The target is a response regulator receiver protein from Geotalea uraniireducens, possibly one domain of it: MFLRPELMDEKIRRCRLSAKRIVVVDDSRVVLSVVTDILEAAGHNAVATQSGIEANTYIYGQHPPDLILLDVEMPLLNGDKKASIYKADLHLKKTPIILMSHKTDAEMEELCQSSGADGYILKPFEKDALLELLRKYC
The binder is a nanobody, a single antibody domain, and its starting sequence is: DVQLQASGGGSVQAGGSLRLSCVASQNLFPLGVMGWYRQVPGSQRERVALIFGGNTNYAGSVEGRFTISRDNAKNSIYLQMNNLKPEDSAVYYCRAIDYNDYWGQGTQVTVSS

Modelled complex:
Amino acid sequence: MFLRPELMDEKIRRCRLSAKRIVVVDDSRVVLSVVTDILEAAGHNAVATQSGIEANTYIYGQHPPDLILLDVEMPLLNGDKKASIYKADLHLKKTPIILMSHKTDAEMEELCQSSGADGYILKPFEKDALLELLRKYC
Amino acid sequence: DVQLQASGGGSVQAGGSLRLSCVASQNLFPLGVMGWYRQVPGSQRERVALIFGGNTNYAGSVEGRFTISRDNAKNSIYLQMNNLKPEDSAVYYCRAIDYNDYWGQGTQVTVSS
């Protein structure tokens, strides 16, 4: 319970008090760096990887992540297909999965519907768009 | 295309043991996830045990009683099930997650009181 907030923005205060473990999977080191910086500045623990197979090590552990960000355009692994696989697992069913892509809003709405992903964010990222998405799912 | 063949199910009295085997038709990536799920009629499949890289993960209801292991040379995983209880009765499915999601056909385990 807060005695008195030192911050005027309730969204920032809530994110800080509910630090989350977020797994980010993208084959671009630039994207991983940008997303990681934003997540950690918001008080979350980001676990970044370029490998969809390595990502399983972070996702299937004893405690599922609080959020998974998946790149759609990976060379060996479609993020939307991976989202479907994760959502089929009962122990991951409540973990929000957000797709990341250069595609259009219309395409991404369709991919979320077919994959079961909970939402999407378009690249290139705007900081405020990512923060708003974190507010919704964190 | 990977095929998974599960075997080793059967009937046993409570307190008994069984060992399940699952063989994959092709090598999977070493960091790929393999494991066992179980399902009783009318329920969703629930995770029993996973093995991935050097790590394992067990459902709380089986921890201490079940042991998953992997033999990469034989493309196989195993589930040693000890001190079986009637509530362990289910169809047990092996699963492999690589670039794709593969399921075996299941093997019945029945534990009688």

Receiver domains typically take up a phosphoryl group from a partner kinase. Residues are numbered sequentially along each chain as shown, so the nanobody numbers do not follow an antibody scheme. The structures and the binding effects described here were all computed, and however plausible they look, none has been measured.

The site on the target mixes greasy and polar surface. I53, L76, L77 and I85 offer hydrophobic side chains, Y60 an aromatic ring, K81 and K82 positive charge, and D89 negative charge. G61 and Q62 follow Y60 in a loop.

In the starting model, all three CDRs of the binder touched this surface. From CDR1, L31 packed against the target's E54, and V33 against N56 and Y60. From CDR2, L50 and F52 lay against Y60, while the side chain of N57 hydrogen-bonded to the backbone of Y60 and G61. In CDR3, R95 formed a salt bridge with D89, I97 met Y60, Y99 sat among I53, L76 and L77, N100 hydrogen-bonded to K81, and D101 rested on I85. Two framework residues, Y37 and R47, reached D89 and H91. This design was the first reference. Each candidate was compared with the reference of its moment, and replaced it only if predicted to be better.

The first candidate carried F29S, in CDR1. It brought a predicted gain and became the reference. F29 had made no steady contact with the target, and S29 only grazed I53. Elsewhere, the backbone of the binder's D98 picked up a hydrogen bond to K82, while Y99 let go of L77. Perhaps a large greasy ring with no partner was simply no loss, but the contacts explain the gain only in part.

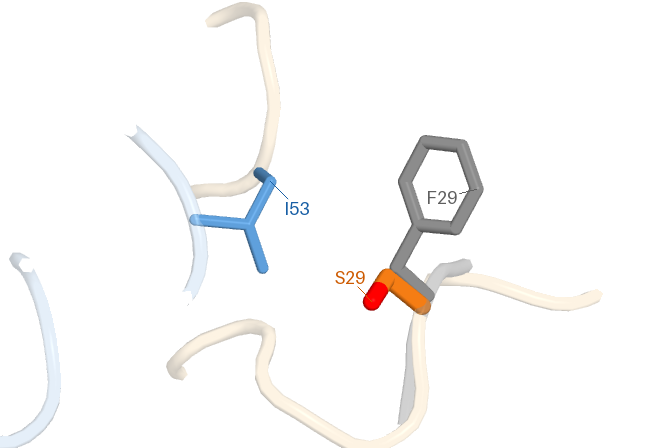
F29S in CDR1 of the binder, with the old side chain in gray, the new one in orange and the target's I53 in blue. Each close-up shows one of several predicted models, with close polar atoms joined by dashes; some don't hold up in repeat predictions, and the text doesn't count them.

Next came Y99N, in the middle of CDR3. No predicted change followed, so the reference stayed. Y99 had been packing on the target's I53 and L76, and N99 kept only I53. Asparagine is smaller and more polar, so the thinner contact is no surprise; that it cost nothing in the prediction suggests the ring was adding little here.

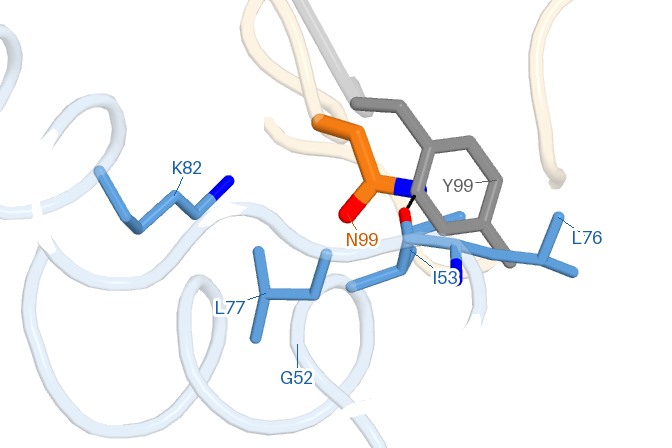
Y99N in CDR3, shown with the target's G52, I53, L76, L77 and K82.

The edit L50Y, in CDR2, was a large predicted loss, and the reference was kept. L50 had packed on the target's Y60. With tyrosine there, the model no longer settled on a trustworthy arrangement, so new contacts cannot be read from it. One likely reason is size: tyrosine is bulkier than leucine, and the space beside Y60 may not admit it.

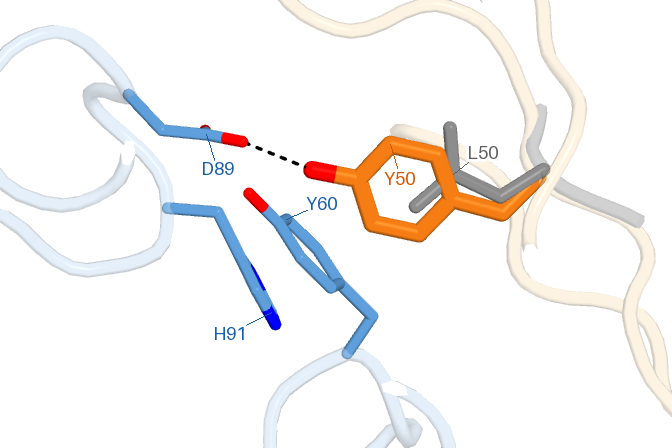
L50Y in CDR2, shown with the target's Y60, D89 and H91.

N57L, also in CDR2, gave a predicted loss and was set aside. The side chain of N57 had hydrogen-bonded to the backbone of the target's Y60 and G61 and had leaned on Q62. The leucine model was too uncertain to show what replaced this. Leucine cannot form hydrogen bonds through its side chain, which probably accounts for much of the loss.

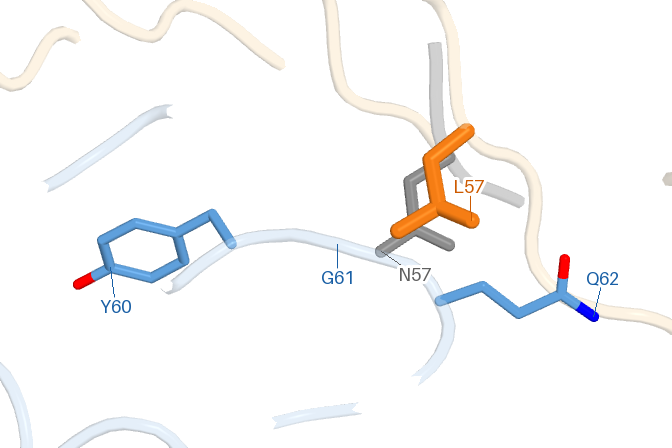
N57L in CDR2, shown with the target's Y60, G61 and Q62.

G32V, in CDR1, was a predicted gain, and it joined F29S in the reference. Yet G32 had only brushed the target's I53, and V32 did no more than that. The contacts do not explain the improvement.

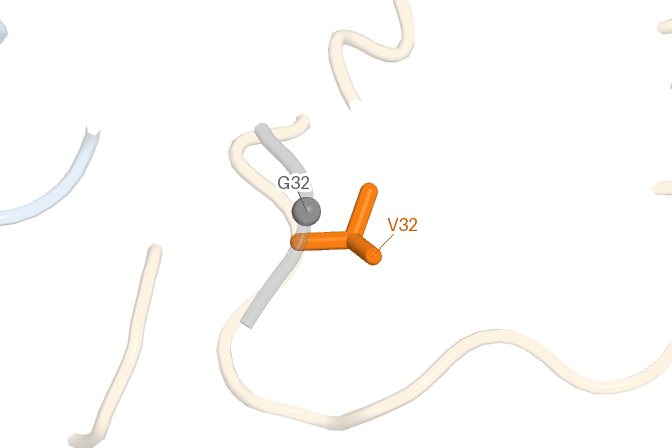
G32V in CDR1, where no target residue lies close enough to be drawn.

With I97V, in CDR3, the prediction did not move, and the reference stood. I97 had packed on the target's Y60; V97 touched Y60, N56, K82 and I85, all lightly. Valine is a slightly smaller version of the same greasy side chain, so a neutral result is reasonable.

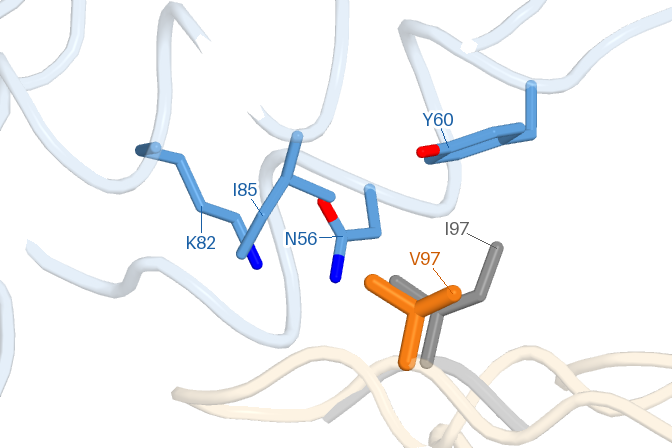
I97V in CDR3, shown with the target's N56, Y60, K82 and I85.

D101F, near the end of CDR3, produced a predicted loss and was not carried forward. D101 had rested on the target's I85, and F101 covered more, reaching K81, S84 and I85. D98 also gained a hydrogen bond to N56 and a salt bridge with K82. Against that, R95 lost its salt bridge with D89, N57 lost its packing on Q62, and the backbone of Y58 lost a hydrogen bond to Q62. The bulky ring may have been accommodated only at the expense of these other contacts.

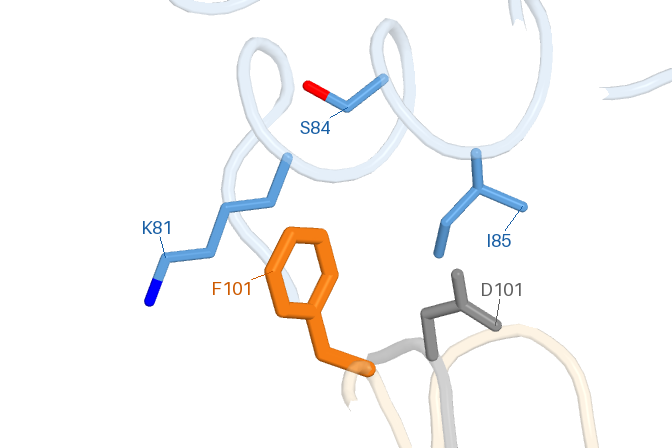
D101F in CDR3, with the old binder laid onto the new pose, shown with the target's K81, S84 and I85.

N100W, its neighbor in CDR3, was likewise a predicted loss, leaving the reference as it was. N100 had hydrogen-bonded to the target's K81. W100 packed on K81 and L77 instead, and F52 added packing on G61, but the backbone hydrogen bond from Y58 to Q62 disappeared. More greasy surface, it seems, did not make up for the polar contacts given up.

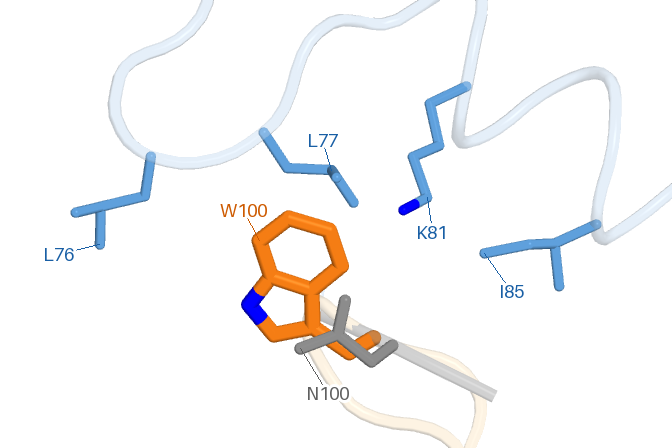
N100W in CDR3, shown with the target's L76, L77, K81 and I85.

Position 50 was then revisited with L50E. The predicted loss was large, and the reference did not change. Leucine's packing on the target's Y60 was replaced by a model with no dependable placement. Glutamate brings a negative charge to a spot where a greasy side chain had been at work, which is probably a poor exchange.

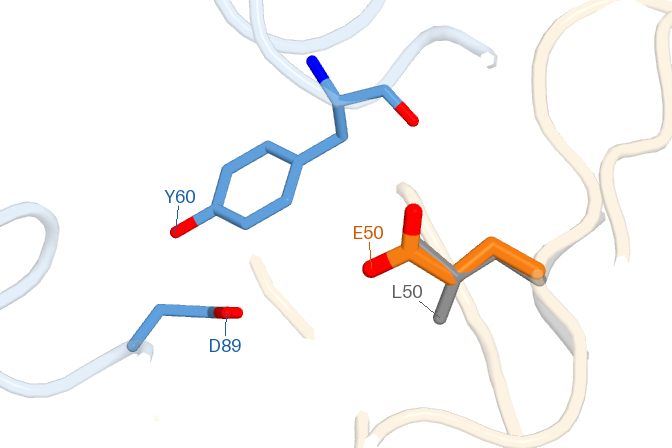
L50E in CDR2, with the variant laid onto the earlier design's pose, shown with the target's Y60 and D89.

I97Y returned to CDR3 and met a large predicted loss, so isoleucine remained in the reference. I97 had packed on the target's Y60, whereas the tyrosine variant had no reliable pose to inspect. Since valine had been neutral here, size is the likely problem: the pocket seems to take a compact greasy side chain but not a large ring.

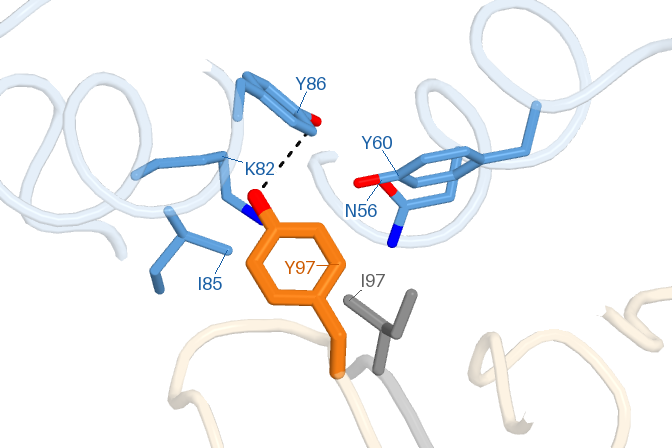
I97Y in CDR3, shown with the target's N56, Y60, K82, I85 and Y86.

One candidate paired two CDR2 edits, L50V+N57D. Together they gave a large predicted loss, and neither was kept. L50 had packed on the target's Y60, and N57 had held the backbone of Y60 and G61. The new model was too unsure to show either contact. Valine is smaller than leucine and aspartate adds a negative charge, so either could have done harm; neither edit was tried alone, and the blame cannot be divided.

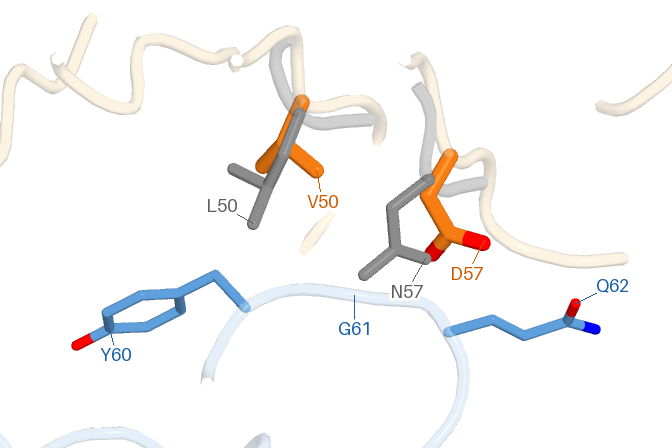
N57D and L50V in CDR2, shown with the target's Y60, G61 and Q62.

Another pair, N57G+I97V, joined CDR2 to CDR3. This too was a large predicted loss, and the reference held. N57 had made its hydrogen bonds to the backbone of the target's Y60 and G61, and I97 had packed on Y60; the variant had no firm pose. Because I97V alone had been neutral against this same reference, suspicion falls on N57G, which removes the hydrogen-bonding side chain, though the two edits may also have acted together.

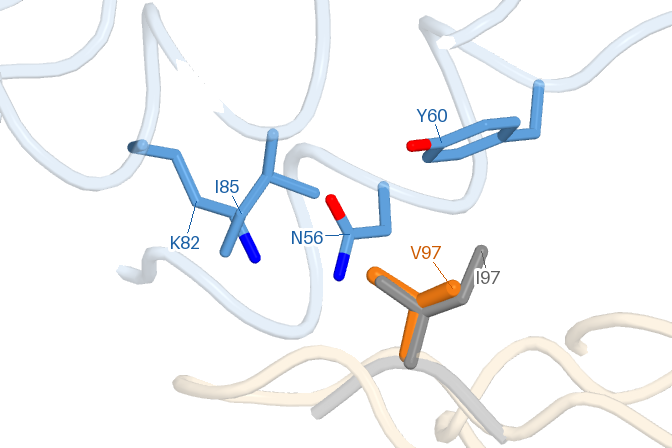
I97V in CDR3, from the candidate N57G+I97V, shown with the target's N56, Y60, K82 and I85.

Y58E, in CDR2, was a predicted loss and was dropped. The backbone of Y58 had hydrogen-bonded to the target's Q62, and E58 had no steady contact at all. That bond did not involve the tyrosine side chain, so the contacts show what was lost but not why the change of side chain removed it.

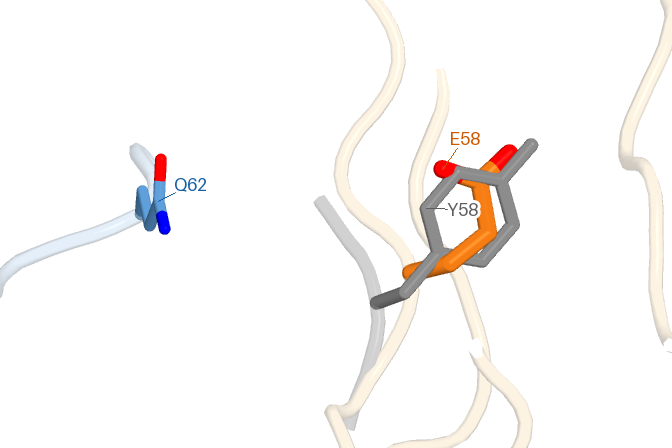
Y58E in CDR2, shown with the target's Q62.

The next candidate combined L31I in CDR1 with D101S in CDR3. The pair gave a predicted gain and entered the reference, which now held S29, I31, V32 and S101. L31 had been packing on the target's T57, and I31 packed on I53 instead. S101 stayed on I85, as D101 had. Isoleucine against isoleucine is a sound greasy match, and that may have helped, but neither edit was tested by itself, so the credit belongs to the pair.

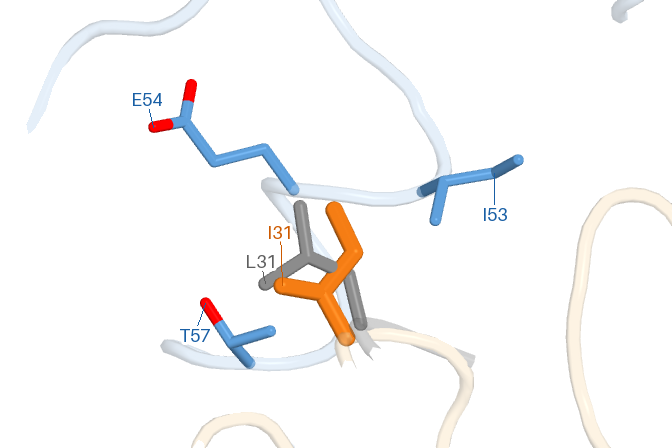
L31I in CDR1, from the candidate L31I+D101S, shown with the target's I53, E54 and T57.

Y99I, in CDR3, left the prediction unchanged, and the reference with it. In this reference Y99 packed on the target's I53, L76 and L77; I99 held on to I53 alone. As in the earlier test of this position, losing the ring reduced the contact without a predicted cost.

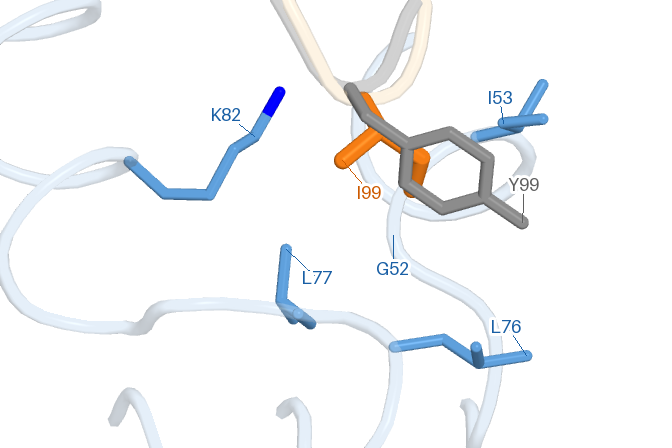
Y99I in CDR3, shown with the target's G52, I53, L76, L77 and K82.

R95L+Y99W, both in CDR3, brought a large predicted loss and was rejected. R95 had formed a salt bridge with the target's D89, and Y99 had packed on I53, L76 and L77. No trustworthy pose replaced them. Leucine has no charge to pair with D89, which probably hurt, but tryptophan is also larger than tyrosine, and the two effects cannot be separated.

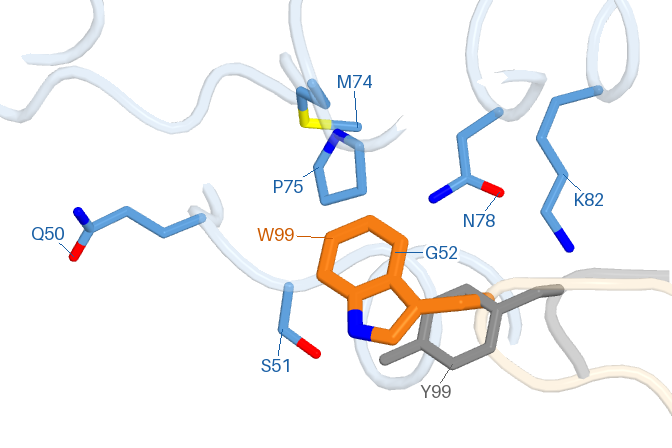
Y99W in CDR3, from the candidate R95L+Y99W, shown with the target's Q50, S51, G52, M74, P75, N78 and K82.

Y99N was then tried again, now on the changed reference. This time it was a predicted gain and was carried forward. Y99 had packed on the target's I53, L76 and L77. The side chain of N99 hydrogen-bonded to the backbone of L76 and packed on L77. In its first test, asparagine had kept only packing on I53, so the new hydrogen bond is a plausible reason for the different result. Which of the intervening edits made it possible is unknown.

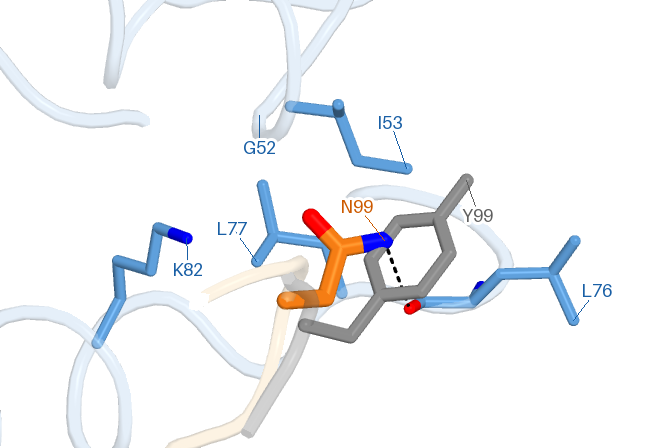
Y99N in CDR3, shown with the target's G52, I53, L76, L77 and K82.

That last candidate is the best design overall, with F29S, L31I, G32V, Y99N and D101S, and its predicted gain over the starting design is large: DVQLQASGGGSVQAGGSLRLSCVASQNLSPIVVMGWYRQVPGSQRERVALIFGGNTNYAGSVEGRFTISRDNAKNSIYLQMNNLKPEDSAVYYCRAIDNNSYWGQGTQVTVSS

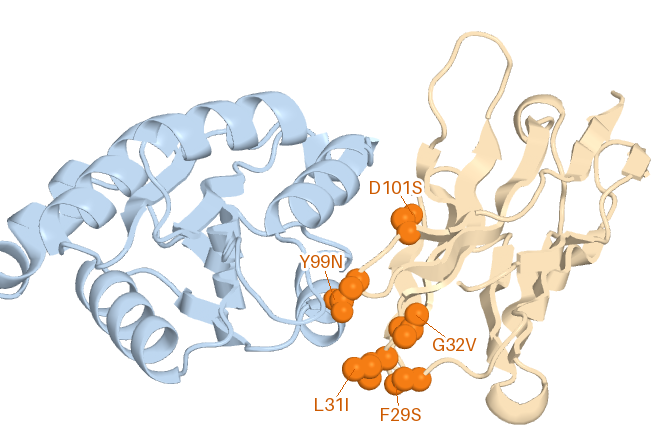
The whole final complex, with the target in pale blue, the binder in pale orange and the side chains that differ from the start as orange spheres.

What, then, does this target want from a binder? The predictions favor a greasy, mid-sized side chain at 50, against the target's Y60: tyrosine and glutamate were both costly there, and valine failed in a pair that leaves its own part unclear. Position 97 also faces Y60 and wants a compact greasy side chain, with isoleucine and valine equivalent alone and tyrosine much worse.

At 57 the predictions favor asparagine, whose side chain can hydrogen-bond to the backbone of Y60 and G61. Leucine lost that ability and was worse; glycine and aspartate appeared only in losing pairs. Next to it, Y58 is best left alone, since glutamate cost the backbone contact with Q62. R95 supplies a positive charge for D89, and the one candidate without it did badly, though a second edit came with it.

Toward the tip of CDR3, small and polar looks better than large and aromatic. N100 suits K81 better than tryptophan did. At 101, phenylalanine was a loss, while serine was part of a winning pair. Position 99 tolerated several side chains, and asparagine paid off only once the surroundings had changed, a reminder that a neutral edit can merit a second test on a later reference.

In CDR1, the predictions favor serine at 29, valine at 32 and, as part of that same pair, isoleucine at 31 near I53, although the contacts explain these preferences only partly. What to avoid is clearer: bulky rings forced in at 50, 97, 100 or 101, a negative charge at 50, and any edit that gives up the polar hold on the backbone of Y60 and G61.